# An antibody Fv against a HicA family toxin

The target is a type II toxin-antitoxin system HicA family toxin from Methanococcus maripaludis.

Target sequence: MGNSYKIRKVKSSMKKKGFEEENGGNHLKYYFQDENGNRTSVFTVMSHSWLELKDPYISKISKELNFDDKNQFEKYIECTFSKIDYINVLKKKGILTKE

Starting Fv, with the heavy chain (HC) and light chain (LC) each numbered sequentially: VH: EVQLQQSGAELVKPGASVKLSCTASGFTLRNYDMHWVKQRPEQGLEWIGRIYAKEGDIKYDPKFQGKATITADTSSNTAYLQLSSLTSEDTAVYYCARDMNLEYWGQGTTLTVSS VL: DIVLTQSQKFMSTSVGDRVSVTCKASQNIIFKLAWYQQKPGQSPKALIYSADDRESGVPDRFTGSGSGTDFTLTISNVQSEDLAEYFCQQYNSLPLTFGGGTKLEIK

Folding the sequences together gives this model.
Amino acid sequence: MGNSYKIRKVKSSMKKKGFEEENGGNHLKYYFQDENGNRTSVFTVMSHSWLELKDPYISKISKELNFDDKNQFEKYIECTFSKIDYINVLKKKGILTKE
Amino acid sequence: EVQLQQSGAELVKPGASVKLSCTASGFTLRNYDMHWVKQRPEQGLEWIGRIYAKEGDIKYDPKFQGKATITADTSSNTAYLQLSSLTSEDTAVYYCARDMNLEYWGQGTTLTVSS
Amino acid sequence: DIVLTQSQKFMSTSVGDRVSVTCKASQNIIFKLAWYQQKPGQSPKALIYSADDRESGVPDRFTGSGSGTDFTLTISNVQSEDLAEYFCQQYNSLPLTFGGGTKLEIK
């Protein structure tokens, strides 16, 4: 049995760690803001109606956000993987540019 | 409710320029990616470019570089597509759409370039 | 640029049938694929986002599947109002690109 997370915690963790919520349509969109506060192309989509996040959506969102694996995204939700750690993953993958 | 209202059909001569508009209601246009898409029967759907007005970030498909100019007026909640040096190849329906996955579409504007 | 190929340009079917429209990407786009329905004389309507997530108000007979490079839109229990052209679109990277479309005819 995989982990399950309250959707409110997932949303709160993402906003705290650099995602901006775009709540003006059928779905919620979360766009990652870079170190300068500018919107990047890294985003995911969540349903307004979800109460919990669990597989397969944990794995799907993890891949959409370019995490190395599901566990890394789960640590991000649990706040044991930082915004800086995530920026470094994105830089390593060439999704964000190095300074 | 989210709506995108586009300007009316245009009939123009080759060599002219035209400016098409897309007025948003139900959301603040400044805060969203706004895209322009060209549709021709034989060539299908072609992405022209997008503007993210909050940051002044504008991106074009290289095929439309120099042909298209995308702007926005946040005070009127309106995005614009200007097409220059018109030829018959520019005859098409032009759509505006919101978000990277193009979730909301305008009704389209038919542009006819005819001598 | 990421090329999307819909190998079936035209499909003909009957009410009550099940049909599948395919879309192949030239490189891995994970789940970042959308499907659109365009009826004659209308603008495109979003059906599916993230490869398999249905847009609000879309009947559950429309099902998206696939990931990576191979994607399918399946229409179960086809209805006469499903007469349309169906396009896939990727949003993994700019420029956004579209499949060539599949026109569904219903007899």
């Amino acid at each position: 049995m995989g982990n399950s997370y309250k959707i409110r915690k997932v949303k709160s963790s993402m906003k705290k760690k650099g995602f901006e919520e775009e709540n003006g349509g059928n779905h919620l969109k979360y766009y990652f803001q870079d170190e300068n506060g500018n919107r990047t192309s890294v985003f995911t989509v969540m349903s307004h109606s979800w109460l919990e996040l669990k597989d397969p959506y944990i794995s799907k969102i993890s891949k959409e956000l370019n995490f190395d694996d599901k566990n890394q995204f789960e640590k991000y939700i649990e706040c044991t993987f930082s915004k800086i750690d995530y920026i470094n993953v994105l830089k390593k993958k060439g999704i964000l540019t190095k300074e | 409710e989210v709506q995108l209202q586009q300007s009316g059909a245009e009939l123009v001569k080759p060599g002219a320029s035209v400016k098409l508009s897309c007025t948003a209601s139900g959301f603040t246009l400044r805060n969203y990616d706004m895209h322009w898409v060209k549709q021709r029967p034989e060539q299908g759907l072609e992405w022209i470019g997008r503007i993210y007005a909050k940051e002044g970030d504008i991106k074009y498909d290289p095929k439309f570089q120099g042909k298209a100019t995308i702007t926005a007026d946040t005070s009127s909640n309106t995005a614009y597509l200007q097409l220059s040096s018109l030829t018959s190849e520019d005859t098409a329906v032009y759509y505006c759409a919101r978000d990277m996955n193009l979730e909301y579409w305008g009704q389209g504007t038919t542009l006819t370039v005819s001598s | 640029d990421i090329v999307l190929t819909q190998s079936q340009k035209f499909m003909s079917t009957s009410v009550g049938d099940r049909v599948s429209v395919t879309c192949k990407a030239s490189q891995n786009i994970i789940f970042k694929l959308a499907w659109y329905q365009q009826k004659p004389g209308q603008s495109p309507k979003a059906l599916i986002y993230s490869a398999d997530d249905r847009e609000s108000g879309v009947p559950d007979r429309f099902t998206g599947s696939g990931s990576g490079t191979d994607f399918t839109l399946t229409i179960s229990n086809v209805q006469s109002e499903d007469l349309a052209e169906y396009f896939c679109q990727q949003y993994n990277s700019l420029p956004l690109t579209f499949g060539g479309g599949t026109k569904l005819e219903i007899k």

All structures and binding effects described here are predicted by computation, not measured in a laboratory.

## CDR-H3, CDR-H1 and CDR-L3

What happens with HC D99Y, in CDR-H3? This candidate ranks far lower than the starting design, which remains the reference, the best design so far. The aspartate rests against target K29 and forms a salt bridge with it, while lying near the like charge of target E22. With tyrosine, the complex cannot be modelled reliably, so there are no new contacts to interpret. A large ring may simply not fit here.

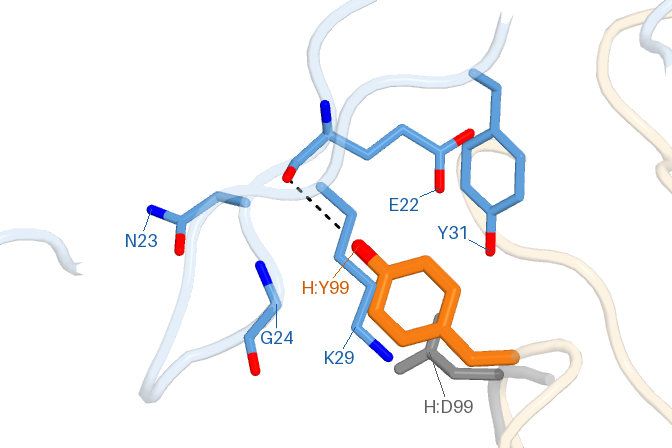
HC D99Y near target E22, G24, K29 and Y31, with the old side chain gray, the new one orange and target residues blue. Only one of the repeated predictions is pictured each time, with dashes for its possible hydrogen bonds; the discussion ignores those that don't recur across predictions.

How does HC Y32F, in CDR-H1, compare? Predicted affinity rises, and this candidate becomes the reference. The tyrosine lies against target E22 and hydrogen bonds to the backbone of G24. Phenylalanine gives up that bond but makes close contact with both residues. The ring seems to be the useful part, and the hydroxyl may not repay the cost of leaving water.

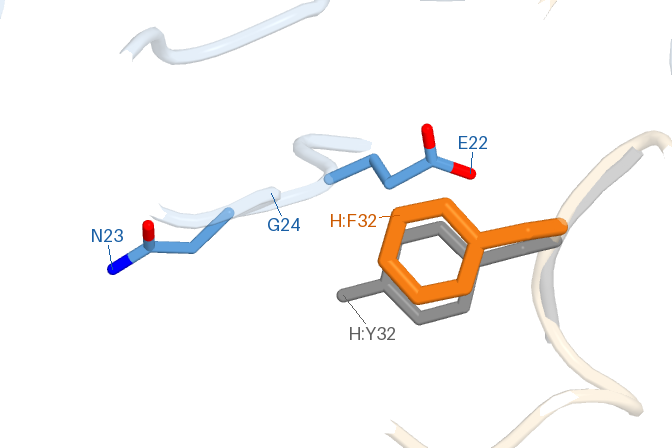
HC Y32F beside target E22, N23 and G24.

What does LC Y91H do in CDR-L3? It scores level with the reference and is not kept. Histidine, like tyrosine, sits against target F43, while elsewhere LC Y49 loses its hydrogen bond to target H27. A smaller, more polar ring apparently serves about as well against this aromatic neighbour.

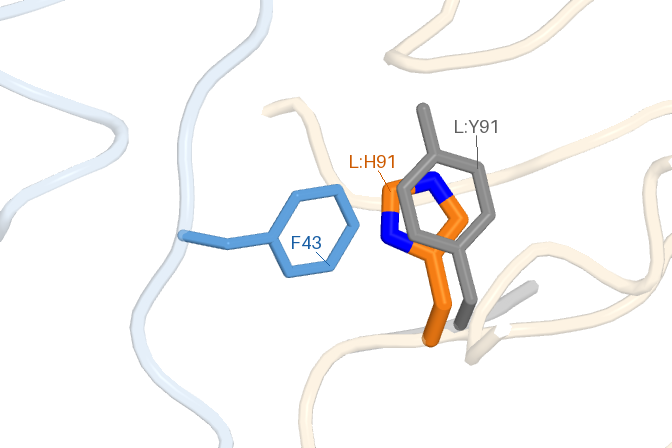
LC Y91H beside target F43.

And HC D99S? The ranking is essentially unchanged, so the aspartate stays. Serine loses the salt bridge to target K29 and only grazes E22, K29 and Y31, while LC S56 gains a hydrogen bond to target N26. Removing the charge also removes the repulsion from E22, so losses and gains may cancel. The salt bridge is evidently dispensable, which points to bulk as the likelier trouble with tyrosine.

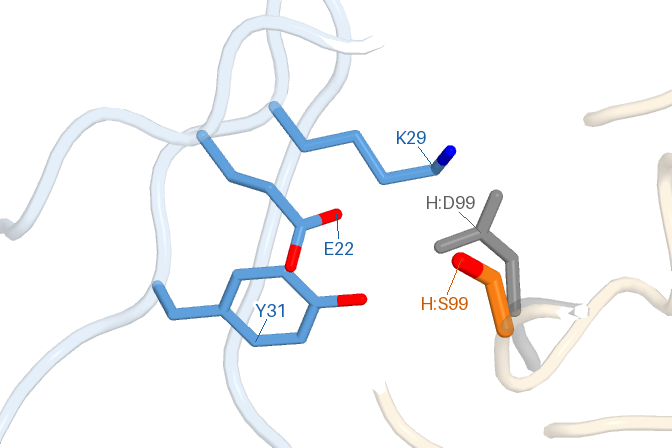
HC D99S among target E22, K29 and Y31.

## CDR-H2 and CDR-L2

Moving to CDR-H2, how does HC E55F fare? It scores far below the reference. The glutamate lies along target loop residues N38 and R39 and hydrogen bonds to the R39 backbone. Phenylalanine has no polar group to make that bond, and it settles against target E20 and Q33 instead. HC R98 also comes close to the like charge of target K29. Trading a hold on the loop for a ring among polar side chains looks costly.

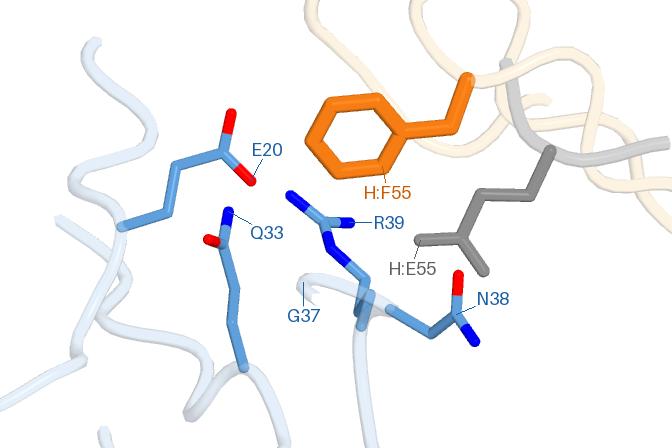
HC E55F with target E20, Q33, G37, N38 and R39.

What about HC E55R at the same position? This substitution is predicted to diminish binding and is dropped. Arginine forms a salt bridge with target E20, and HC Y52 gains a hydrogen bond to that same residue. But position 55 again loses its contacts with target N38 and R39. The new ion pair does not seem to make up for leaving the loop.

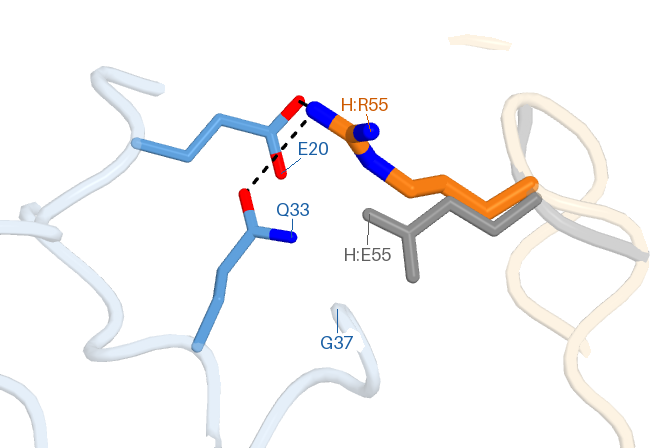
HC E55R near target E20, Q33 and G37, with the old binder laid onto the new pose.

What comes of LC S50G/Y91I, in CDR-L2 and CDR-L3? Predicted affinity falls sharply, and neither substitution is kept. Serine 50 hydrogen bonds to target K60 through its own backbone, and also to E64 on the same target helix. Glycine keeps the backbone bond but loses the one to E64. Isoleucine 91 hardly reaches target F43, where tyrosine makes good contact. Either loss could matter, and the pair cannot tell us how to divide the blame.

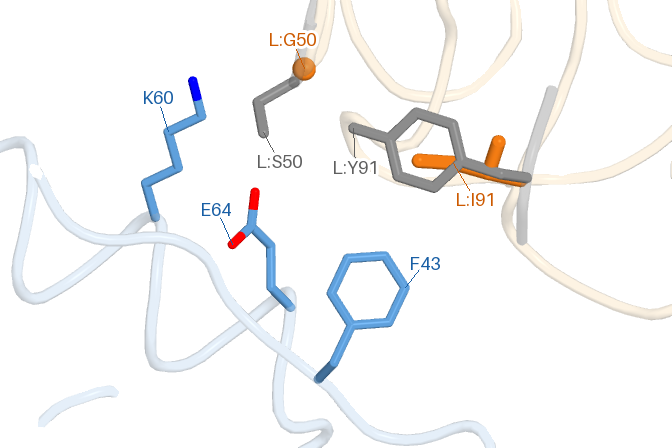
LC S50G/Y91I with target F43, K60 and E64.

How does LC S50K do on its own? It ranks lower than the reference, so serine stays. Lysine keeps the backbone bond to target K60, forms a salt bridge with E64, and both touches V45 and hydrogen bonds to its backbone. Across the interface, however, HC Y52 loses its hydrogen bond to target R39. The local contacts do not explain the decline, though fitting in a long side chain may shift the whole Fv.

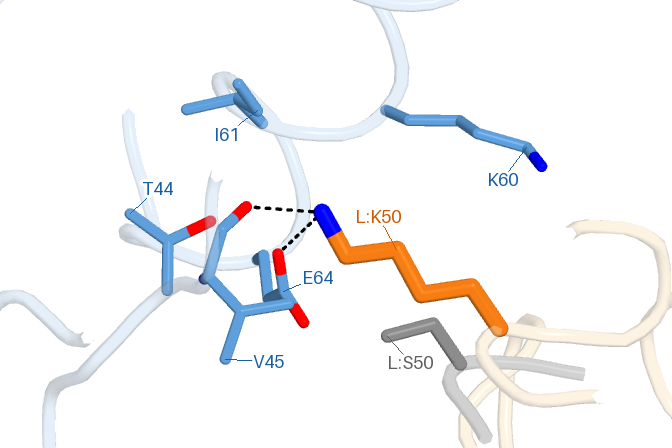
LC S50K among target T44, V45, K60, I61 and E64.

Back in CDR-H2, what is the effect of HC Y52L? The candidate scores below the reference and is set aside. Tyrosine both lies against target R39 and hydrogen bonds to it, whereas leucine keeps only the nonpolar contact. Like charges also draw together, HC K54 with target R39 and HC R98 with target K29. An arginine can use both the face of an aromatic ring and a hydroxyl, which probably explains the preference for tyrosine.

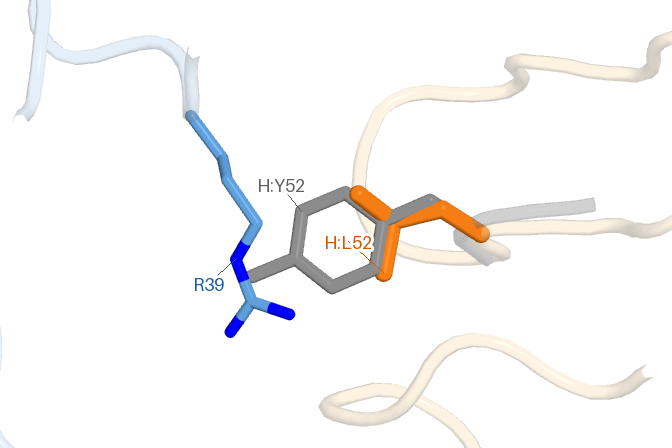
HC Y52L beside target R39.

## CDR-H3, CDR-H2 and CDR-L1

Where does HC N101R, in CDR-H3, land? It ranks far lower, leaving the reference as it is. The asparagine hydrogen bonds to target K29, while the arginine version yields no dependable model of the complex. A long, positively charged side chain next to that lysine plausibly brings both crowding and repulsion.

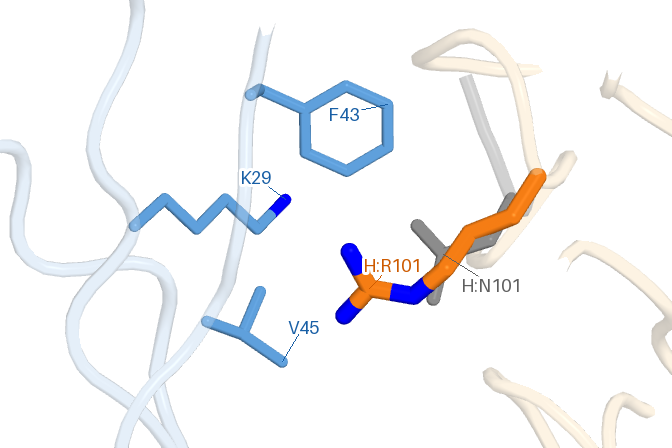
HC N101R near target K29, F43 and V45.

What happens when HC E55Q is combined with LC F31D, in CDR-L1? The pair is predicted to boost binding, and both substitutions enter the reference. Glutamine, close to glutamate in shape, keeps the contact with target N38 and the hydrogen bond to the R39 backbone. It adds a bond to the G37 backbone, which suits an amide that can donate as well as accept.

The light-chain side looks less inviting. Phenylalanine 31 lies against target K60, K63 and E64, whereas aspartate touches only E64, a like charge. HC D99 also loses its snug contact with target K29, and LC Y49 its hydrogen bond to target H27. The glutamine offers the easier explanation, but neither substitution is tested alone, so the gain belongs to the pair.

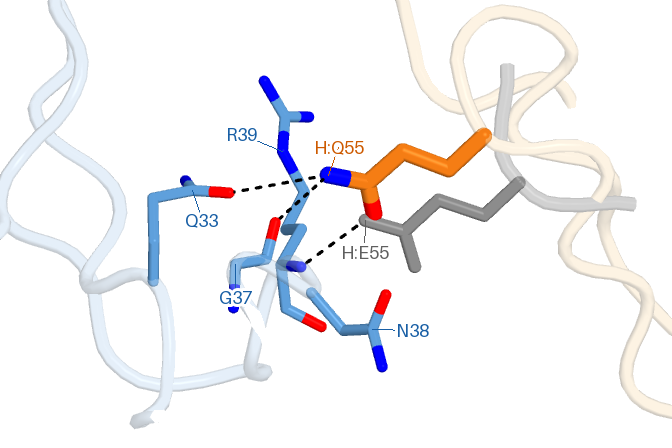
HC E55Q with target Q33, G37, N38 and R39.

Returning to CDR-H3, what does HC N101T bring? It scores above the reference and takes its place. Threonine gives up the asparagine's hydrogen bond to target K29 and nestles against F43 instead. Nearby, HC D99 regains close contact with K29 and adds a hydrogen bond to target Y31. A compact side chain with a methyl group seems to suit the aromatic surface while letting the loop settle, as arginine presumably cannot.

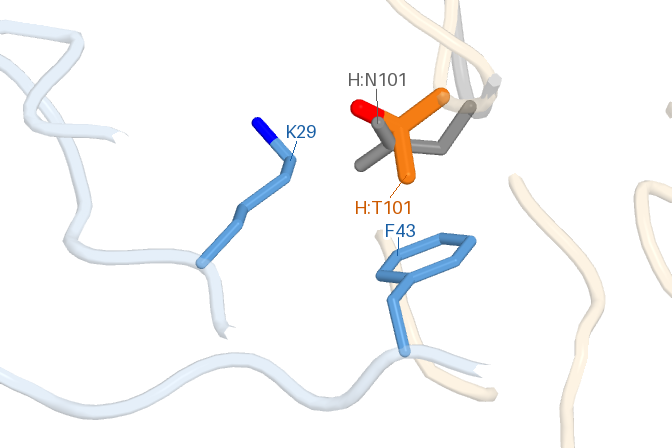
HC N101T with target K29 and F43.

## CDR-L3, CDR-L2 and the heavy-chain loops

How does LC Y91H behave in this newer background? Once more, predicted affinity holds steady, and tyrosine is retained. Histidine still meets target F43, although HC R98 loses its close fit against target G24 and LC D53 loses its hydrogen bond to target Y57. The same result in different backgrounds suggests that either ring will do.

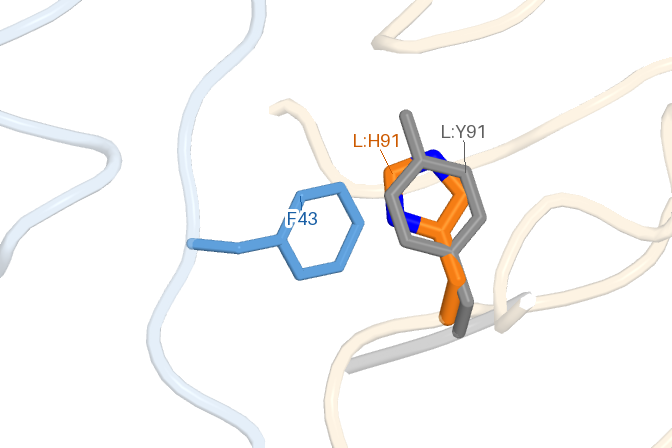
LC Y91H next to target F43.

And with a larger ring, LC Y91W? This candidate ranks far lower and is discarded. Tryptophan contacts target F43 just as tyrosine does, and LC E55 even gains a hydrogen bond to target N26. These contacts do not account for the drop. Perhaps the space accommodates a single ring but not a fused one.

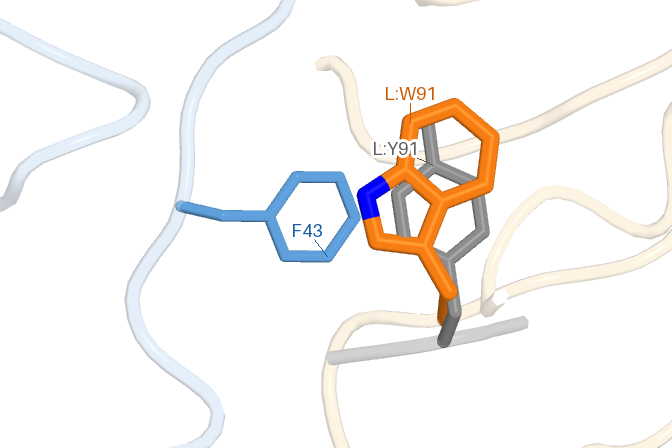
LC Y91W against target F43.

What follows from HC F32M with LC S50D? Together they are predicted to diminish binding greatly, and the reference stands. Methionine touches target E22 and G24, as phenylalanine does, but lacks its rigid, flat face. Aspartate keeps the backbone bond to target K60 but replaces serine's hydrogen bond to E64 with a close approach of like charges. Elsewhere, HC M100 gains contact with target Y31 and HC Y104 a hydrogen bond to target N26. Repulsion from E64 is a plausible cause, though the methionine may contribute.

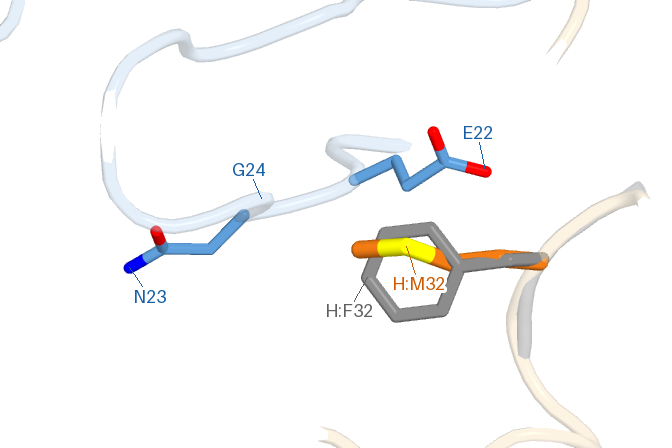
HC F32M beside target E22, N23 and G24.

How does HC F32Y/D99Y compare? It scores far below the reference and is not adopted. In the reference, phenylalanine 32 covers target E22 and G24, and aspartate 99 engages K29 and Y31. With both tyrosines, no trustworthy arrangement of the complex emerges. Restoring Y32 undoes an earlier gain, but the starting design models well with it. D99Y is the stronger suspect, having had this effect by itself.

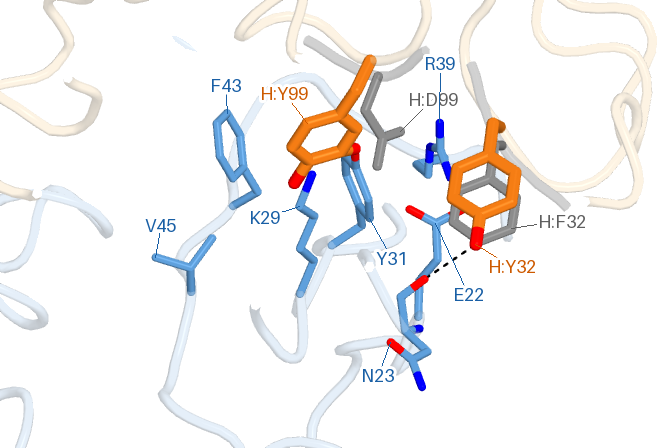
HC F32Y/D99Y with target E22, K29, Y31, R39, F43 and V45.

## What the target asks of a binder

The best design carries HC Y32F/E55Q/N101T and LC F31D. It ranks far higher than the starting design, and its interface is predicted with confidence.

Final sequence: VH: EVQLQQSGAELVKPGASVKLSCTASGFTLRNFDMHWVKQRPEQGLEWIGRIYAKQGDIKYDPKFQGKATITADTSSNTAYLQLSSLTSEDTAVYYCARDMTLEYWGQGTTLTVSS VL: DIVLTQSQKFMSTSVGDRVSVTCKASQNIIDKLAWYQQKPGQSPKALIYSADDRESGVPDRFTGSGSGTDFTLTISNVQSEDLAEYFCQQYNSLPLTFGGGTKLEIK

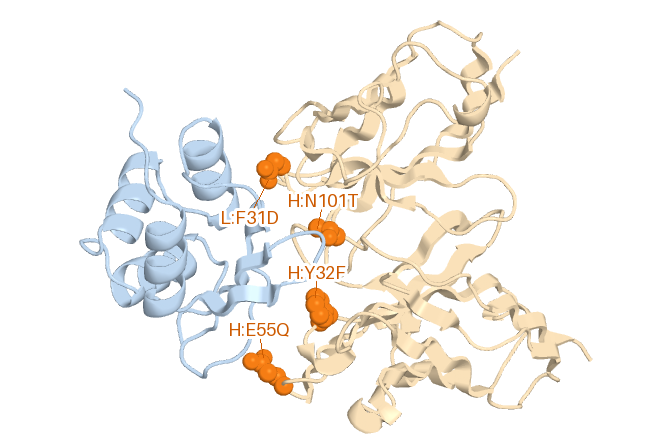
The whole final complex, with the target pale blue, the binder pale orange and side chains that differ from the start as orange spheres.

On the target's strands, the predictions favor close-fitting side chains of limited size. Target F43 is met by HC M100, a compact threonine at HC 101 and a single ring, tyrosine or histidine, at LC 91. Target K29 pairs with HC E103 and D99, although serine does about as well at 99. Against target E22 and G24, phenylalanine is preferred to tyrosine at HC 32.

At the target loop from G37 to R39, the predictions favor tyrosine at HC 52 and a side chain at HC 55 that hydrogen bonds to the backbone, with glutamine supported only alongside LC D31. Salt bridges from HC D33 to target R39 and HC K54 to target E20 complete this side, though neither binder residue is varied.

On the target helix, K60 pairs with LC D52 and D53, also unvaried, and E64 is met by LC K32 and a small hydrogen-bonding serine at LC 50, which no tested candidate improves on.

The predictions argue against tyrosine at HC 99, arginine at HC 101, tryptophan at LC 91, leucine at HC 52, and substitutions that take HC 55 off its loop. They also caution against chasing salt bridges, since those added by HC E55R and LC S50K both come with lower predicted affinity.